# Changing a minibinder against a DUF951 domain-containing protein

The target is a DUF951 domain-containing protein from Bacillota.

Target sequence: MLLKRKKNKSGGENSMADFIRYHTGDTVQLKKAHPCGSDEWEVMRTGVDFIIICKGCGHRVMVPRPKFEKSVKKILQRAEKES

Starting binder: QSSIIIEFERLYEENGRGAYLRKLEYDEETDEFLFAFATPEEDDDDGMLELFIFSRNEIRSKKDALKAMRYIRKRTGADLSEIEEEIIEFLLNL

Predicted complex (target, then binder):
């Protein structure tokens, strides 16, 4: 087995491009349905890696930001919060 | 602001089936451990990792850590035996 211990690191966004901003608590629809039949997901964490939860079955996944952004069909509901 | 992360390479080919632990992270903001698993067959796009999340309060002893790993093994079929000691050290020595 190959095991590597890596650096302490958290996700940071270094993009200068004009991207859609996602926030924790947003509900999104993905282009591809989860095997449970639902395509609605709640954003749990944003950043370099997103954490999202399937609203149909509660399945939790981590997905790289570029992959997540390509997978989103639309934002269904924004989280209710202010800065 | 930063999380503490251990990243793992894929297990060697002798055992090349089932889920494997890709990343173990401690999230300082939520005080949680995140176990991120991949499977070689289902994640051909390699974009979505299944998560198991435990609050640090749930893992206060070696017994707690072993219980969490047994739960994960039952749900995923993953073999954590070769990295068990490293996982325990990470969970208990922040």
């Amino acid at each position: 087995m190959l095991l590597k211990r890596k650096k302490n690191k958290s996700g940071g966004e270094n993009s200068m491009a004009d991207f859609i901003r996602y926030h924790t608590g947003d509900t999104v629809q993905l282009k591809k349905a989860h095997p449970c039949g639902s395509d609605e997901w709640e954003v749990m964490r944003t950043g370099v890696d997103f954490i999202i939860i399937c609203k149909g079955c509660g399945h939790r996944v981590m997905v790289p930001r570029p992959k997540f952004e390509k997978s989103v069909k639309k934002i269904l509901q924004r989280a209710e919060k202010e800065s | 602001q930063s999380s503490i992360i251990i990243e793992f390479e894929r297990l060697y080919e002798e055992n090349g089936r089932g889920a494997y632990l890709r990343k173990l992270e401690y999230d300082e903001e939520t005080d949680e451990f995140l176990f991120a698993f991949a499977t070689p067959e289902e994640d051909d796009d390699d974009g979505m990792l299944e998560l198991f999340i435990f609050s640090r309060n749930e893992i206060r002893s070696k017994k707690d850590a072993l219980k969490a790993m047994r739960y994960i093994r039952k749900r995923t079929g993953a073999d954590l035996s070769e990295i068990e000691e490293e996982i325990i050290e990470f969970l208990l020595n922040l």

All structures and binding outcomes here are computed predictions, and none has been measured.

## 1. E7A+E25K

Predicted affinity decreases relative to the starting design. On the binder's first strand, E7 grazes target K4 and K6, while E25 on the second forms a salt bridge with target R45. The mutant cannot be placed reliably. Lysine facing arginine could be repulsive, but either change may contribute.

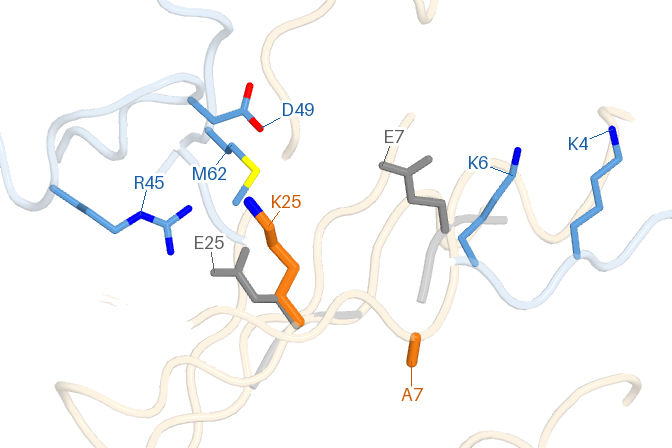
E7A+E25K laid onto the earlier pose near target K4, K6 and R45, with old side chains gray, new ones orange and target residues blue. Each close-up shows one of several predicted models, with close polar atoms joined by dashes; the text follows the consensus of the predictions, so the two can differ.

## 2. L51K

This change is expected to hurt badly. Binder L51, on the fourth strand, nestles against target I51, R60, V61 and M62 and shares a backbone hydrogen bond with R60. Lysine yields no dependable binding mode, probably because a charge suits this largely hydrophobic patch poorly.

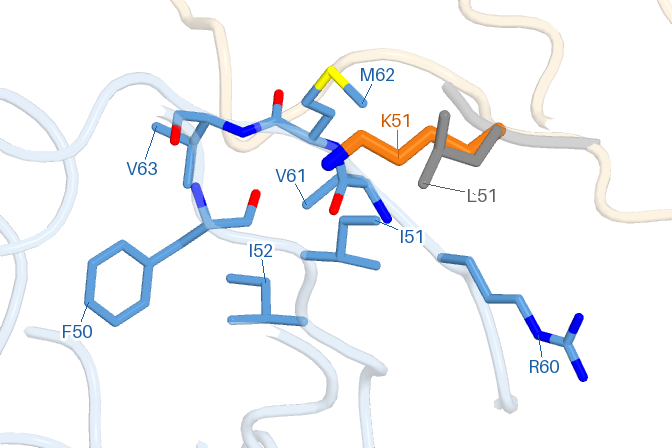
L51K laid onto the earlier pose, with target I51, R60, V61 and M62.

## 3. I5L+M48D

The mutant ranks lower. Binder I5, on the first strand, only brushes target K6 and N8, whereas loop residue M48 rests against target V61 and V63. The new pose is uncertain. Putting aspartate against valines is the likelier problem, though the changes are not separated.

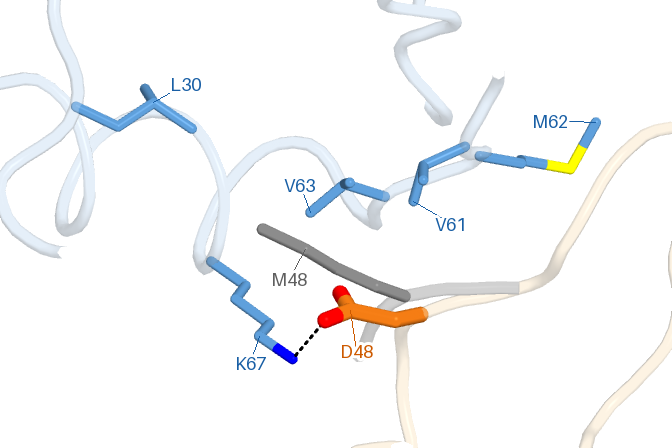
M48D beside target V61, M62 and V63.

## 4. E42Y

Predicted affinity increases. The binder's loop glutamate has no stable target contact, but tyrosine hydrogen-bonds to target H34 and lies against both H34 and V61. A ring with a polar tip seems well suited to this mixed surface. This becomes the best design so far.

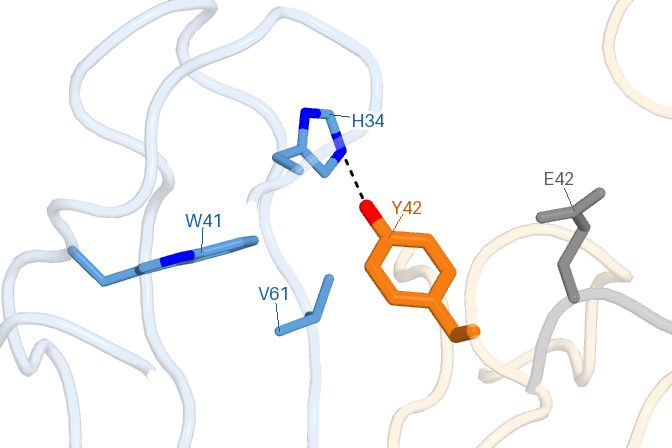
E42Y with target H34 and V61, the old binder laid onto the new pose.

## 5. E50F+L51Y

The predicted effect is strongly negative. On the fourth strand, binder E50 lightly touches target H59 and R60, and L51 fills the patch around target I51 and M62. No reliable pose emerges with the aromatics. Together with L51K, this suggests a close fit for leucine, although F50 may share the blame.

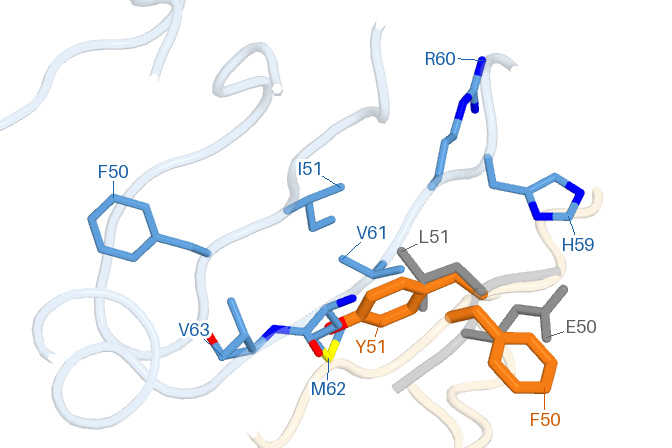
E50F+L51Y laid onto the earlier pose, near target I51, H59, R60 and M62.

## 6. D45Q

Predicted affinity is essentially unchanged. Binder loop residue D45 makes a hydrogen bond involving backbone with target K67, while glutamine merely skims target K32. That bond appears dispensable, and the change is not kept.

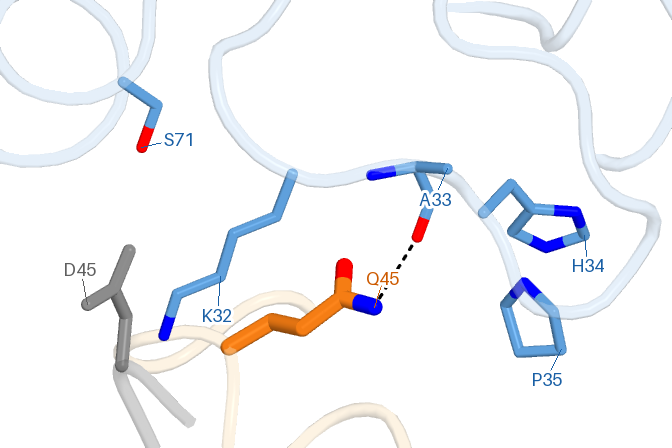
D45Q near target K32, H34 and P35.

## 7. R10E+L34M

This pair is predicted to diminish binding. Binder loop position 10 has no lasting target contact with either side chain. On the third strand, L34 grazes target I51 and M62, while methionine settles against I51. Binder Y42 also gains contact with target P35, so the contacts do not explain the decline.

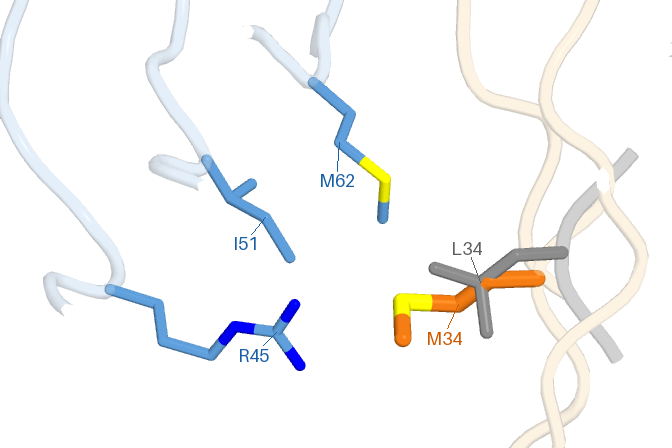
L34M with target R45, I51 and M62.

## 8. I5T+E9D

The mutant ranks higher and becomes the best design so far. Binder T5 brushes target K6 and N8, just as isoleucine does. Shortening loop residue E9 trades its salt bridge with target K4 for contact with target L2, and binder Q1 now leans on target R45. Threonine may suit its polar neighbors better, but neither change can be credited alone.

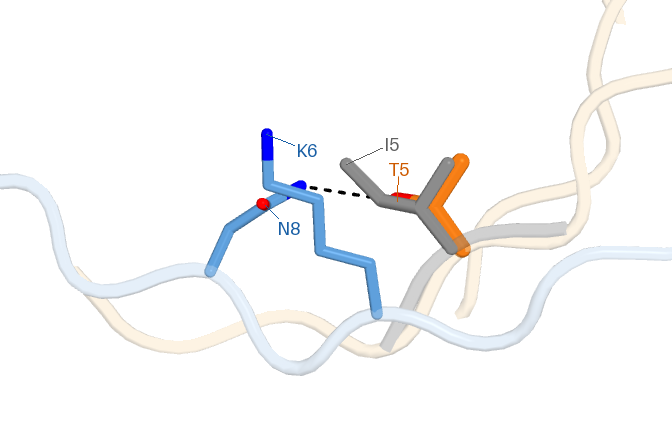
I5T beside target K6 and N8.

## 9. S3V

The predicted effect is neutral. Binder S3, on the first strand, has marginal contact with target N8, while valine makes a backbone hydrogen bond with target S10. The new bond brings no evident benefit, and serine stays.

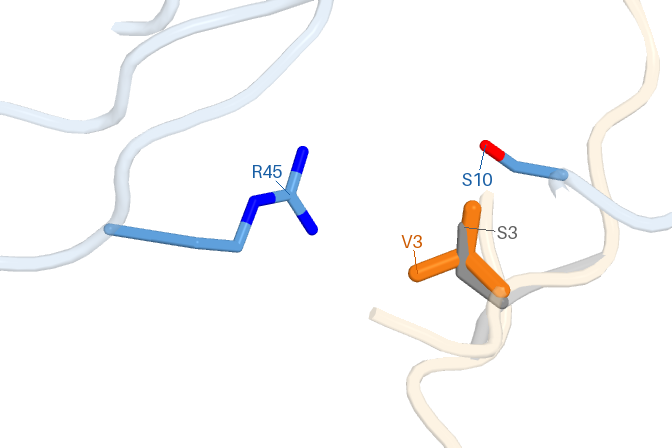
S3V with target S10 and R45, the old binder laid onto the new pose.

## 10. L49F

Predicted affinity decreases sharply. Leucine and phenylalanine both join the binder's fourth strand to target M62 through a backbone hydrogen bond, and binder D44 even gains a salt bridge with target K32. These contacts do not account for the loss, though the larger ring may be hard to accommodate.

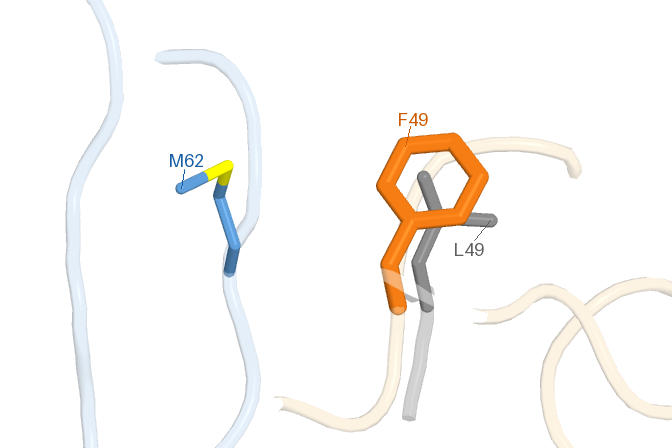
L49F next to target M62.

## 11. E25A+E28D

This mutant ranks far lower. Alanine removes binder E25's salt bridge with target R45, the pose shifts, and binder Q1 also leaves R45. Loop position 28 has no steady target contact before or after. As with E25K, losing the acid is a plausible cause, although neither mutant isolates it.

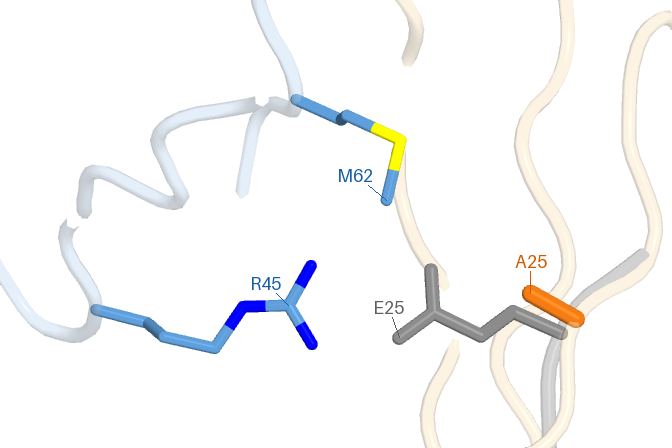
E25A near target R45 and M62.

## 12. D9V

The change is expected to hurt. Binder D9 sits against target L2, and valine forms a backbone hydrogen bond with that residue instead. The contacts offer no clear explanation, but an acid may be preferable near the target's lysine-rich N-terminal stretch.

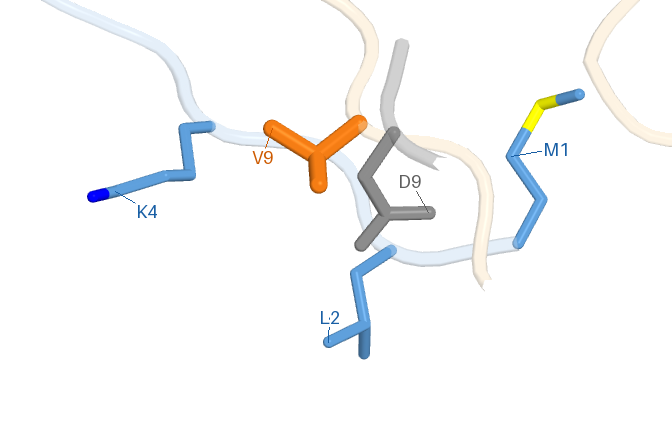
D9V with target M1, L2 and K4.

## 13. E7R

The predicted effect is negative. Binder E7 lightly touches target K4, whereas arginine holds no stable contact. Binder Y42 gains a hydrogen bond to target H59, yet the mutant still loses ground. This basic stretch of the target probably favors a negative charge, which also fits the mutant containing E7A.

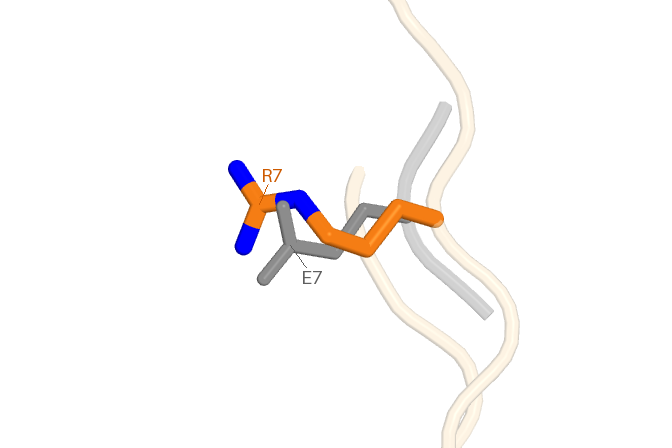
E7R, with no target residue close enough to be drawn.

## 14. L49I+I83L

Predicted affinity falls steeply. Binder L49 shares a backbone hydrogen bond with target M62, and loop residue I83 rests on target M1. Although both changes conserve hydrophobicity, the mutant has no trustworthy pose. Given L49F, position 49 may be sensitive to shape, but I83L could also matter.

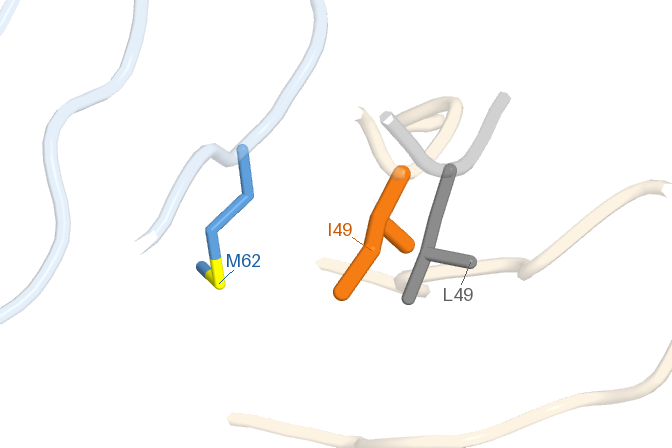
L49I beside target M62.

## 15. I6V+D27K

The mutant ranks lower. On the first strand, binder V6 meets target R5 more fully than isoleucine does. On the second, K27 loses aspartate's salt bridge with target R45, and binder E25 and Q1 lose R45 too.

New contacts form from binder E32 to target R45 (a salt bridge), E41 to P35, and E50 to H59 (a hydrogen bond). They apparently fail to offset the disrupted acidic pair, though I6V's share is unknown.

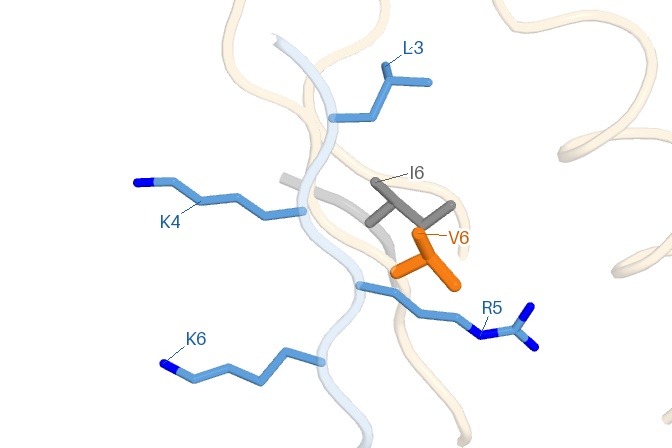
I6V with target L3, K4, R5 and K6.

## 16. Q1N+E50R

This pair is predicted to boost binding and becomes the best design so far. At the binder's N-terminus, N1 gives up glutamine's contact with target R45 and just reaches target K9. On the fourth strand, E50 only skims target H59, R60 and V61, whereas arginine lies against H59 and hydrogen-bonds to it. That closer engagement could explain the gain, but R50 is not tested alone.

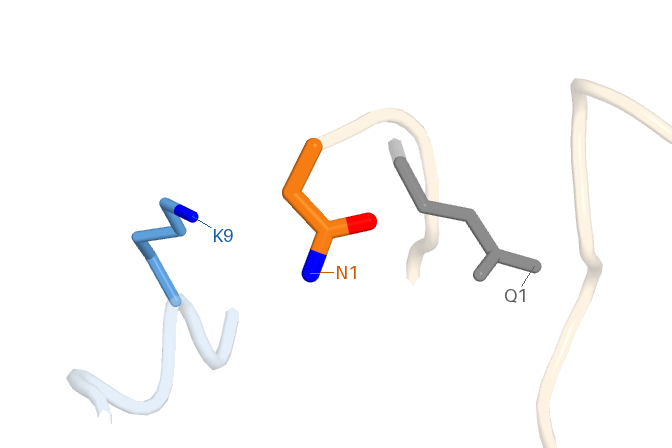
Q1N near target K9, the old binder laid onto the new pose.

## 17. D9H+L34V

Predicted affinity decreases. Binder H9 loses aspartate's light contacts with target L2 and K4. Binder L34 grazes target R45, I51 and M62, while the shorter valine reaches only M62. Either loss could matter, and both positions stay as they were.

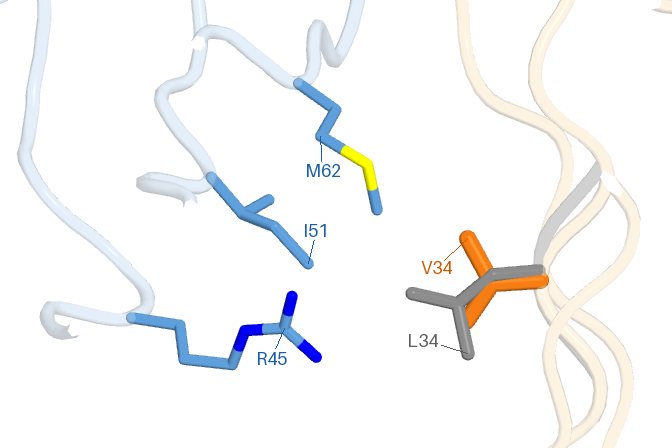
L34V with target R45, I51 and M62.

## What this target wants from a binder

The best design overall is mutant 16, carrying Q1N+I5T+E9D+E42Y+E50R. It ranks far higher than the start, with a confidently predicted interface.

Final binder: NSSITIEFDRLYEENGRGAYLRKLEYDEETDEFLFAFATPEYDDDDGMLRLFIFSRNEIRSKKDALKAMRYIRKRTGADLSEIEEEIIEFLLNL

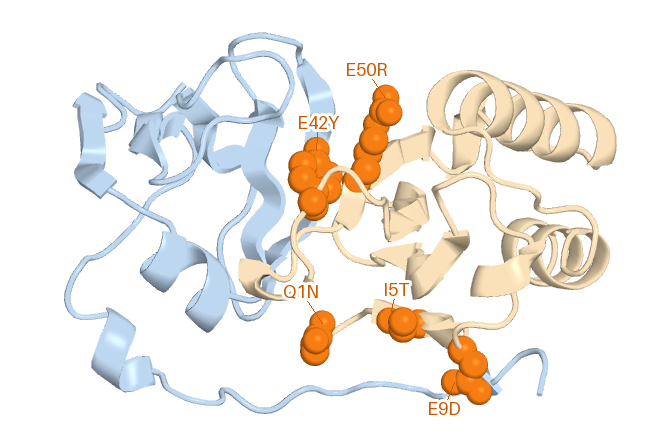
The final complex, with the target pale blue, the binder pale orange and side chains that differ from the start as orange spheres.

The predictions favor a binder strand paired with the target's R60–M62 backbone, with leucine at binder positions 49 and 51. Binder M48 covers target V61 and V63, and binder R50 engages target H59. Binder Y42, against target H34 and V61, is the only gain traced to a single change.

Around this core, the predictions favor acids facing the target's basic residues. In the final model, binder E25 and D27 pair with target R45, E7 with K6, and D43 and D46 with K32. Binder K23 supplies the opposite charge to target D49. Near the target's N-terminus, binder F8 and E86 contact L3, and binder position 9 fares best in the aspartate-containing designs.

The changes to avoid are charges at binder positions 48 and 51, aromatics at 49 to 51, and loss of the acids at 7, 9, 25 and 27, though several of these warnings rest on paired changes. An extra contact alone is no assurance of higher predicted affinity.